# Nanobody changes against a Marinilabiales molybdate transport regulator

A helical lysine marked this site on the molybdate transport system regulatory protein from Marinilabiales, meeting both CDR1 and CDR3 of the starting nanobody. All structures and binding outcomes here were computational predictions, not measurements.

Target sequence: MTRPFNVTGSLEIYKGGECFLDTKRIALLKLIKDKGSINSASKELKMSYQQAWHYIKSMNELSPLPVIVKQRGGSNGGGTMVTRYGERIIREFEALVEKHDAFKDQVDESLWLCKF

Starting nanobody: EVQLVESGGGVVQPGRSLRLSCAASGFTIRIFAMHWVRQAPGKGLEWIGNIKASGTTYYNPSLKSLVTISRDDSTNTLYLQMNSLRAEDTAIYYCARSLLGGSYSILRNRPDNSWGKGTLVTVSS

Co-folded model of the target and the binder:
Amino acid sequence: MTRPFNVTGSLEIYKGGECFLDTKRIALLKLIKDKGSINSASKELKMSYQQAWHYIKSMNELSPLPVIVKQRGGSNGGGTMVTRYGERIIREFEALVEKHDAFKDQVDESLWLCKF
Amino acid sequence: EVQLVESGGGVVQPGRSLRLSCAASGFTIRIFAMHWVRQAPGKGLEWIGNIKASGTTYYNPSLKSLVTISRDDSTNTLYLQMNSLRAEDTAIYYCARSLLGGSYSILRNRPDNSWGKGTLVTVSS
Repeated sequence: MTRPFNVTGSLEIYKGGECFLDTKRIALLKLIKDKGSINSASKELKMSYQQAWHYIKSMNELSPLPVIVKQRGGSNGGGTMVTRYGERIIREFEALVEKHDAFKDQVDESLWLCKF
Repeated sequence: EVQLVESGGGVVQPGRSLRLSCAASGFTIRIFAMHWVRQAPGKGLEWIGNIKASGTTYYNPSLKSLVTISRDDSTNTLYLQMNSLRAEDTAIYYCARSLLGGSYSILRNRPDNSWGKGTLVTVSS
């Protein structure tokens, strides 16, 4: 082991006192986008369907535009869809995570505590 | 079930090129950031680079001129092209999926990341 310590942490975005976005919420959105199904996405995250639904409901209520909507039947059948606004939220949060990860990497290399 | 299966490893002579493949199943690789990471004998993990959903690639600066990452969305396959191989490139090469982007973040070993079992590349004369 070449480095015994490293800095860790995650980002959360709040509206007032309520969490709007965090890494788990964004992971859920991306998996819903991939699978078209809340149930399938929650299973991959090892999250209960009830918890997944709570996150979706919370994001939609806190957001100025819907993040996820129900998609009526069509060539793909009915399901759950991440909106264009939801896709923008994912992109913007991911960009922020990249900056945060870069900061943590810089700290790991320079912080006196992380040099042992 | 998410699966990542690397292939294309083996013994290769110095100076040669090699292309590794990573077949993904259980998810659509275009939606996620996909990474290559390697581990030389007796060494720690070394991040090689990634390709993001947008198709944008980022590389470890020390390897940037030697490697290229690409993907084929129609076959759900990630690729690593390595050129001018040297003995120090001998390693187990892993592909990985991260649910969130970040170049170096895959090495922080988050529970939601998925890893393949790796493919061994040995560069020897």

Numbering is sequential along each chain, not by an antibody scheme. Each mutant was made from and compared with the baseline, the best design up to that point.

## Ala33Asp/Leu100Val/Tyr104Arg

In CDR1, Ala33 had no steady contact. In CDR3, Leu100 rested against target Thr23 and Ile26, and Tyr104 against target Asp105. Predicted binding was far better, and this mutant became the baseline.

Val100 kept both partners and added target Ala27, while Arg104 formed a salt bridge with target Glu109. Either gain may have outweighed placing Asp33 near the like-charged target Glu94, but no change was tested alone.

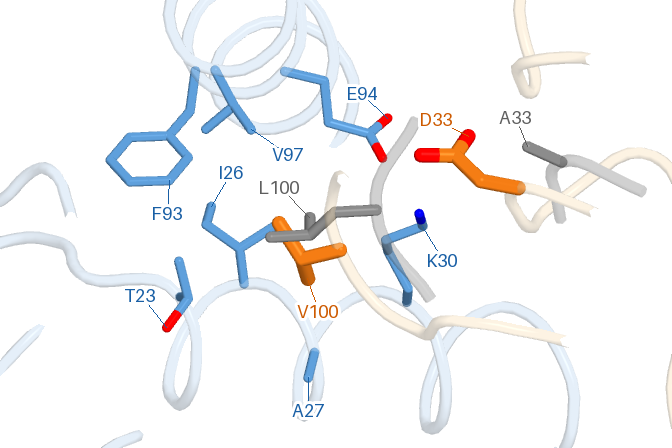
Leu100Val and Ala33Asp near target Thr23, Ile26, Ala27 and Glu94, with old side chains gray, new ones orange and target residues blue. These views use one predicted model apiece and draw its polar contacts as dashes; a bond that most other predictions lack is treated as absent in the text.

## Tyr58Glu/Val100Ala/Arg104Lys

CDR2's Tyr58 lay against target Glu98 and hydrogen-bonded to it. Val100 touched target Thr23, Ile26 and Ala27, and Arg104 paired with target Glu109. With these changes, the binder ranked far below the baseline in predicted binding.

Glu58 faced Glu98 with a like charge, Ala100 reached only Thr23, and Lys104 paired with target Asp105. Repulsion and lost packing were both plausible causes.

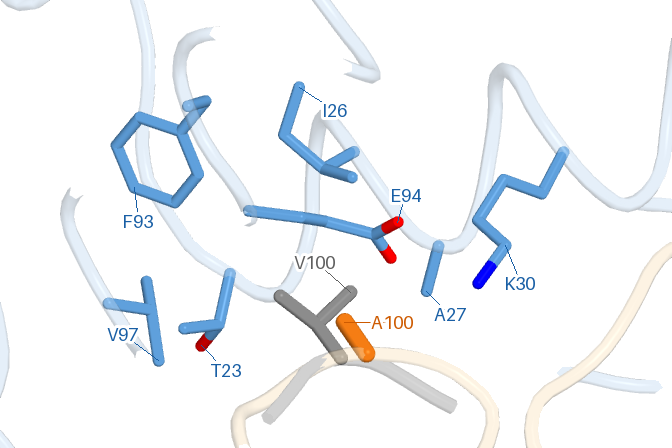
Val100Ala beside target Thr23, Ile26 and Ala27.

## Arg110Ile

Arg110 in CDR3 made no lasting contact with the target. The bottom line was improved predicted binding, and Ile110 joined the baseline.

Ile110 had no steady partner either, although binder Arg108 gained contact with target Asn6. The effect may have come through loop shape; the contacts did not clearly explain it.

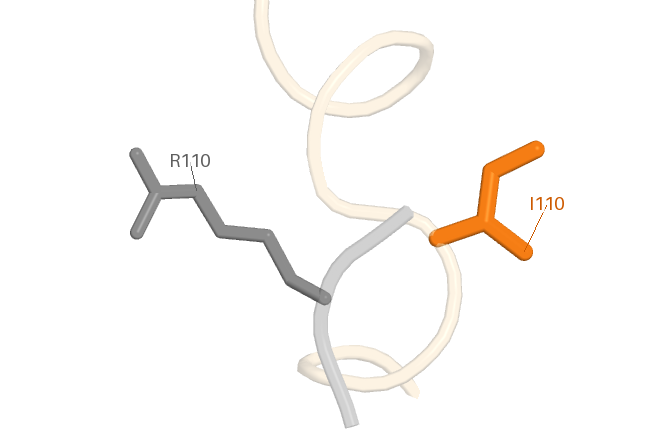
Arg110Ile, with the old binder laid onto the new pose and no target residue near enough to draw.

## Arg97Tyr

Arg97, at the base of CDR3, formed a salt bridge with target Glu44. The tyrosine mutant was expected to bind far more weakly than the baseline.

Tyr97 still hydrogen-bonded to Glu44, suggesting that a neutral donor could not replace the charge pair.

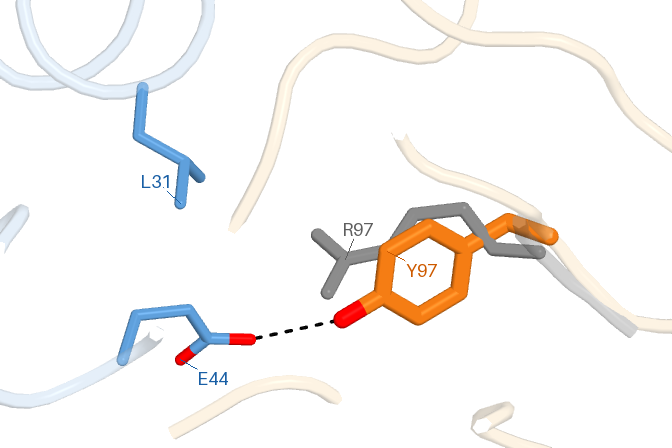
Arg97Tyr beside target Leu31 and Glu44.

## Arg104Asp

In this baseline, binder Arg104 only grazed target Asp105. The mutant was predicted to bind less strongly.

Asp104 hydrogen-bonded to target Thr8 and paired with target Lys104, but sat near target Asp101. Binder Asp112 gained a salt bridge with target Lys24, while binder Ile31, Ser103 and Arg108 each lost an interaction. Those losses and the acid–acid repulsion probably outweighed the gains.

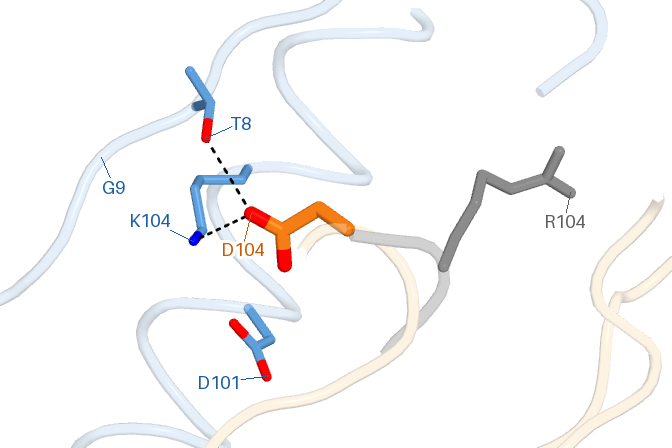
Arg104Asp near target Thr8, Asp101 and Lys104, with the old binder laid onto the new pose.

## Phe32His

CDR1's Phe32 nestled against target Lys30, Leu31 and Asp34. Against the baseline, computed binding came out far worse.

His32 only brushed Lys30 and Leu31, and binder Ile31 lost its packing against Lys30. The smaller, more polar ring apparently covered this patch poorly.

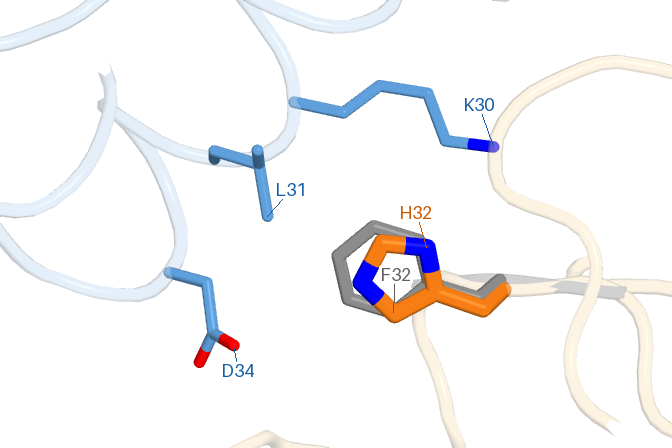
Phe32His beside target Lys30, Leu31 and Asp34.

## Ile31Thr/Arg97Tyr/Arg108His

CDR1's Ile31 touched target Lys30 and Asp34, and Arg97 paired with target Glu44. CDR3's Arg108 touched target Asn6 and paired with target Asp108. With all three replaced, modelled binding fell far below the baseline.

Thr31 kept Lys30 but lost Asp34, Tyr97 hydrogen-bonded to Glu44, and His108 kept only Asn6. Arg97Tyr had been very costly alone and could have accounted for the drop.

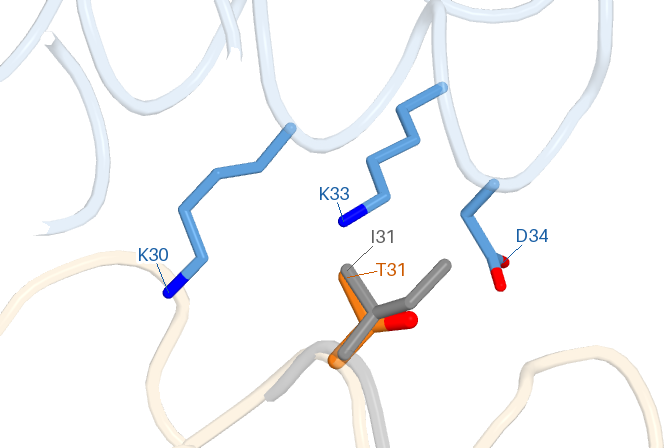
Ile31Thr beside target Lys30, Lys33 and Asp34.

## Arg97His

This change replaced the arginine paired with target Glu44. The computed verdict was much poorer binding.

His97 found no steady partner, and binder Leu99 lost contact with target Leu31. Shorter and mostly neutral, histidine probably lacked both the reach and the charge for Glu44.

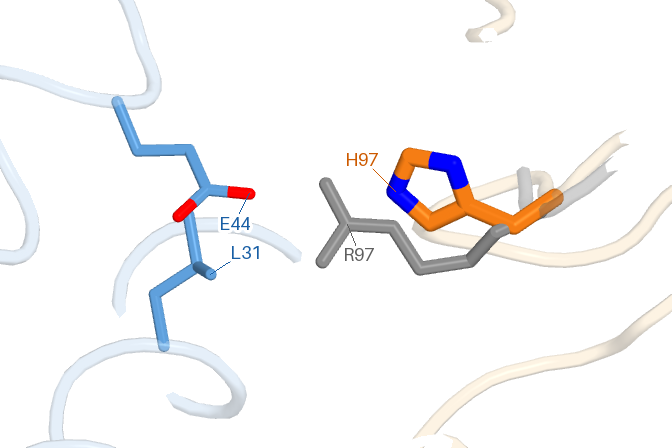
Arg97His with target Leu31 and Glu44.

## Arg108His

Binder Arg108 lay against target Asn6 and formed a salt bridge with target Asp108. The mutant was expected to bind about as tightly as the baseline, which stayed unchanged.

His108 retained Asn6 without the salt bridge, so that charge pair seemed dispensable.

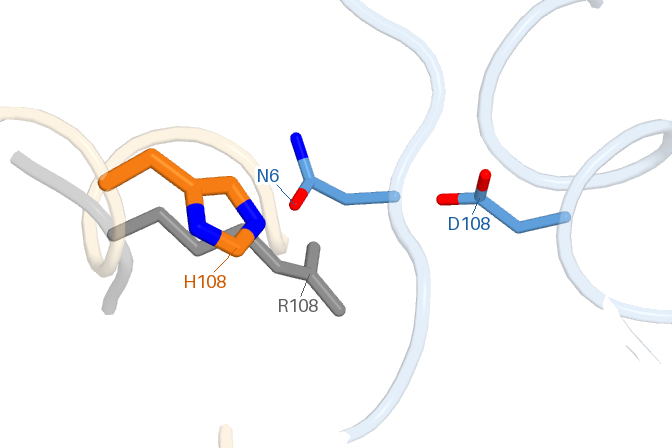
Arg108His with target Asn6 and Asp108.

## Phe32Tyr/Val100Tyr/Ser103Arg

Phe32 covered target Lys30, Leu31 and Asp34, and Val100 covered target Thr23, Ile26 and Ala27. CDR3's Ser103 hydrogen-bonded to target Asp105. As modelled, the mutant bound far less strongly.

Tyr32 hydrogen-bonded to Asp34 but left Lys30, and Tyr100 traded Ile26 for target Lys24 and Leu45. Arg103 paired with target Glu98 and Asp105, while binder Leu99 lost its backbone hydrogen bond to Lys30. The added bulk may have disturbed the fit around Lys30 more than new salt bridges could offset.

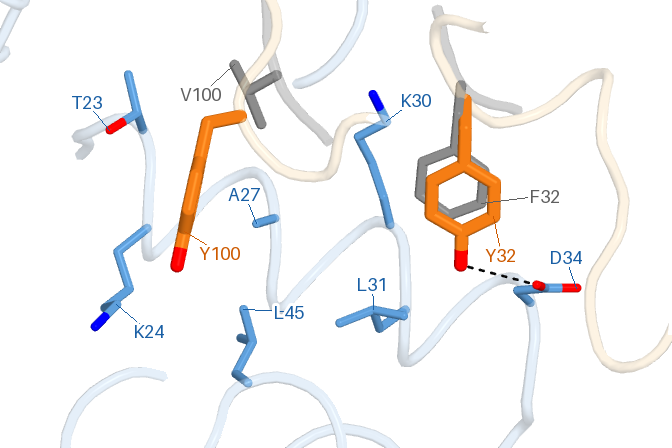
Val100Tyr and Phe32Tyr among target Thr23, Lys24, Ala27, Lys30, Leu31, Asp34 and Leu45.

## Tyr58Ser/Arg97Asp/Leu99Tyr

Tyr58 engaged target Glu98, and Arg97 target Glu44. CDR3's Leu99 touched target Ala27 and Leu31, its backbone hydrogen-bonding to target Lys30. The prediction was far worse than for the baseline.

The binder could not be placed reliably, so no new contacts could be read. An acid facing Glu44 was one plausible cause.

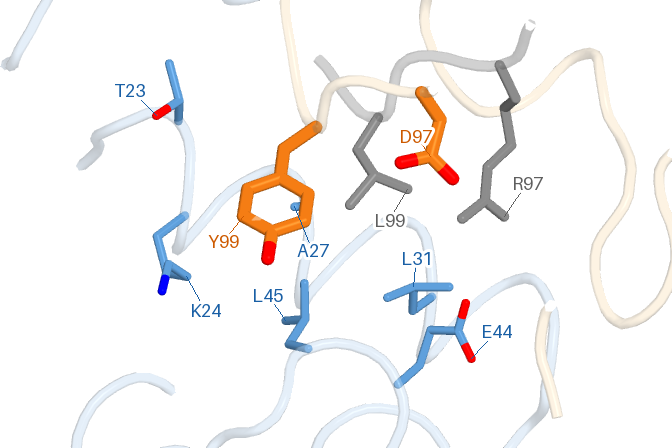
Leu99Tyr and Arg97Asp with target Ala27, Leu31 and Glu44.

## Ile31Leu/Val100Asn/Arg108Ser

Ile31 met target Lys30 and Asp34; Val100 met target Thr23, Ile26 and Ala27; and Arg108 met target Asn6 and Asp108. With these changes, predicted binding ranked far beneath the baseline.

Leu31 no longer packed against Lys30, Asn100 only hydrogen-bonded to Thr23, and Ser108 had no steady partner. Binder Leu99 also lost Ala27 and Lys30. Thinner nonpolar packing probably outweighed polar contacts gained elsewhere.

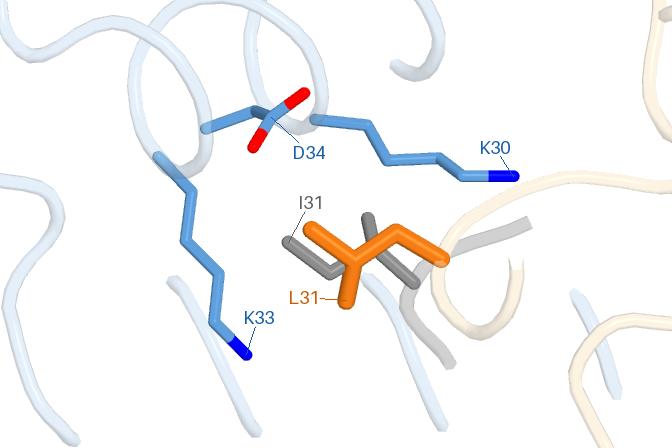
Ile31Leu beside target Lys30, Lys33 and Asp34.

## Arg108Lys

Binder Arg108 contacted target Asn6 and Asp108. The upshot was essentially unaffected predicted binding, and the baseline kept its arginine.

Lys108 retained Asn6 and exchanged the salt bridge for a hydrogen bond to the backbone of target Val7, again suggesting a tolerant position.

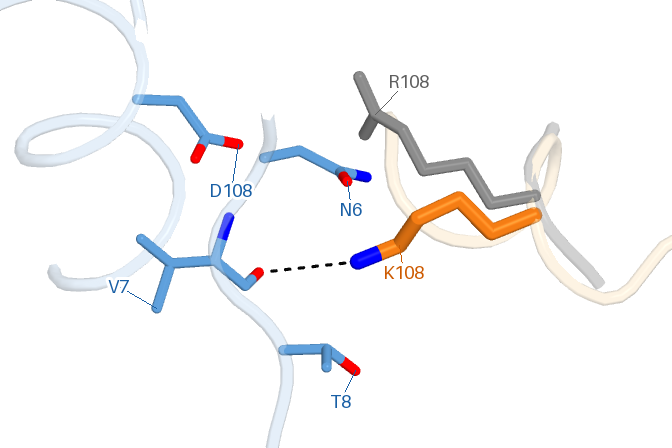
Arg108Lys with target Asn6, Val7, Thr8 and Asp108.

## Phe32Tyr/Gly101Val/Arg108Glu

Phe32 sat against target Lys30, Leu31 and Asp34. CDR3's Gly101 skimmed target Glu94, Val97 and Asp101, and Arg108 reached target Asn6 and Asp108. The mutant was expected to bind much more weakly than the baseline.

Tyr32 again left Lys30, Val101 pressed against Glu94 and Val97, and Glu108 merely grazed target Thr8. The binder shifted, its Tyr58 losing target Glu98 and its Leu99 losing target Ala27. Added bulk or charge reversal could have been responsible.

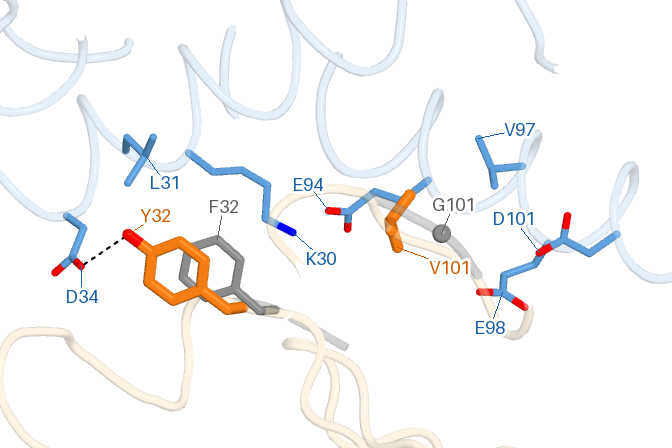
Phe32Tyr and Gly101Val near target Lys30, Leu31, Asp34, Glu94 and Val97.

## Phe32Asp

This change removed the ring lying across target Lys30, Leu31 and Asp34. The mutant was predicted to bind far less strongly.

Asp32 formed a salt bridge with Lys30, but the ring's packing vanished. Binder Thr28 lost its backbone hydrogen bond to Asp34, and binder Ile31 its packing against Lys30. A charge pair apparently could not replace nonpolar coverage.

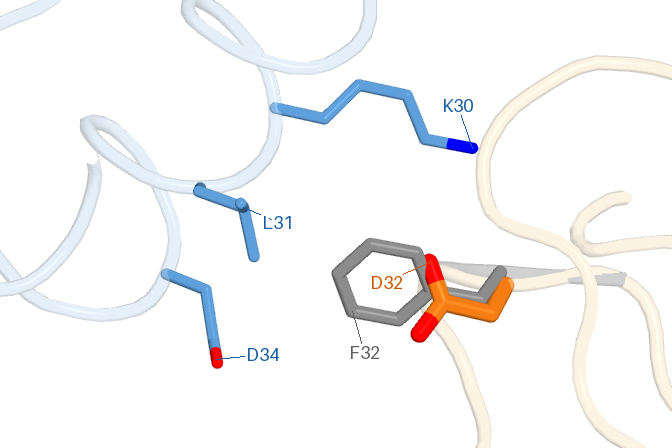
Phe32Asp beside target Lys30, Leu31 and Asp34.

## The resulting design

The best design carried Ala33Asp/Leu100Val/Tyr104Arg/Arg110Ile. Its interface was confidently modelled, and its predicted binding far exceeded the start's.

Final sequence: EVQLVESGGGVVQPGRSLRLSCAASGFTIRIFDMHWVRQAPGKGLEWIGNIKASGTTYYNPSLKSLVTISRDDSTNTLYLQMNSLRAEDTAIYYCARSLVGGSRSILRNIPDNSWGKGTLVTVSS

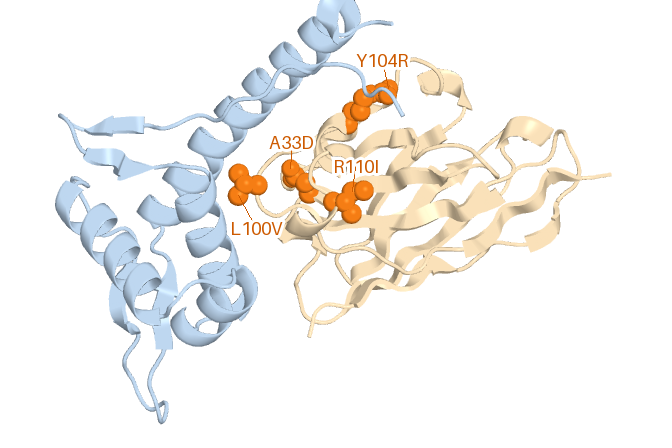
The final complex, with the target pale blue, the binder pale orange and side chains differing from the start as orange spheres.

## What the predictions favored

Single changes gave the clearest preferences: phenylalanine at binder position 32, covering target Lys30, Leu31 and Asp34, and arginine at 97, pairing with target Glu44. Isoleucine was favored over arginine at 110, despite making no steady contact.

Combined changes suggested, less firmly, keeping binder Ile31, Leu99 and Val100 as aliphatic packing along the target helix, and Tyr58 against target Glu98. Binder position 108 accepted arginine, lysine or histidine, all touching target Asn6.

The predictions disfavored polar replacements at binder position 32, loss of the positive charge at 97 and aspartate at 104. New salt bridges did not rescue mutants that loosened the fit around target Lys30.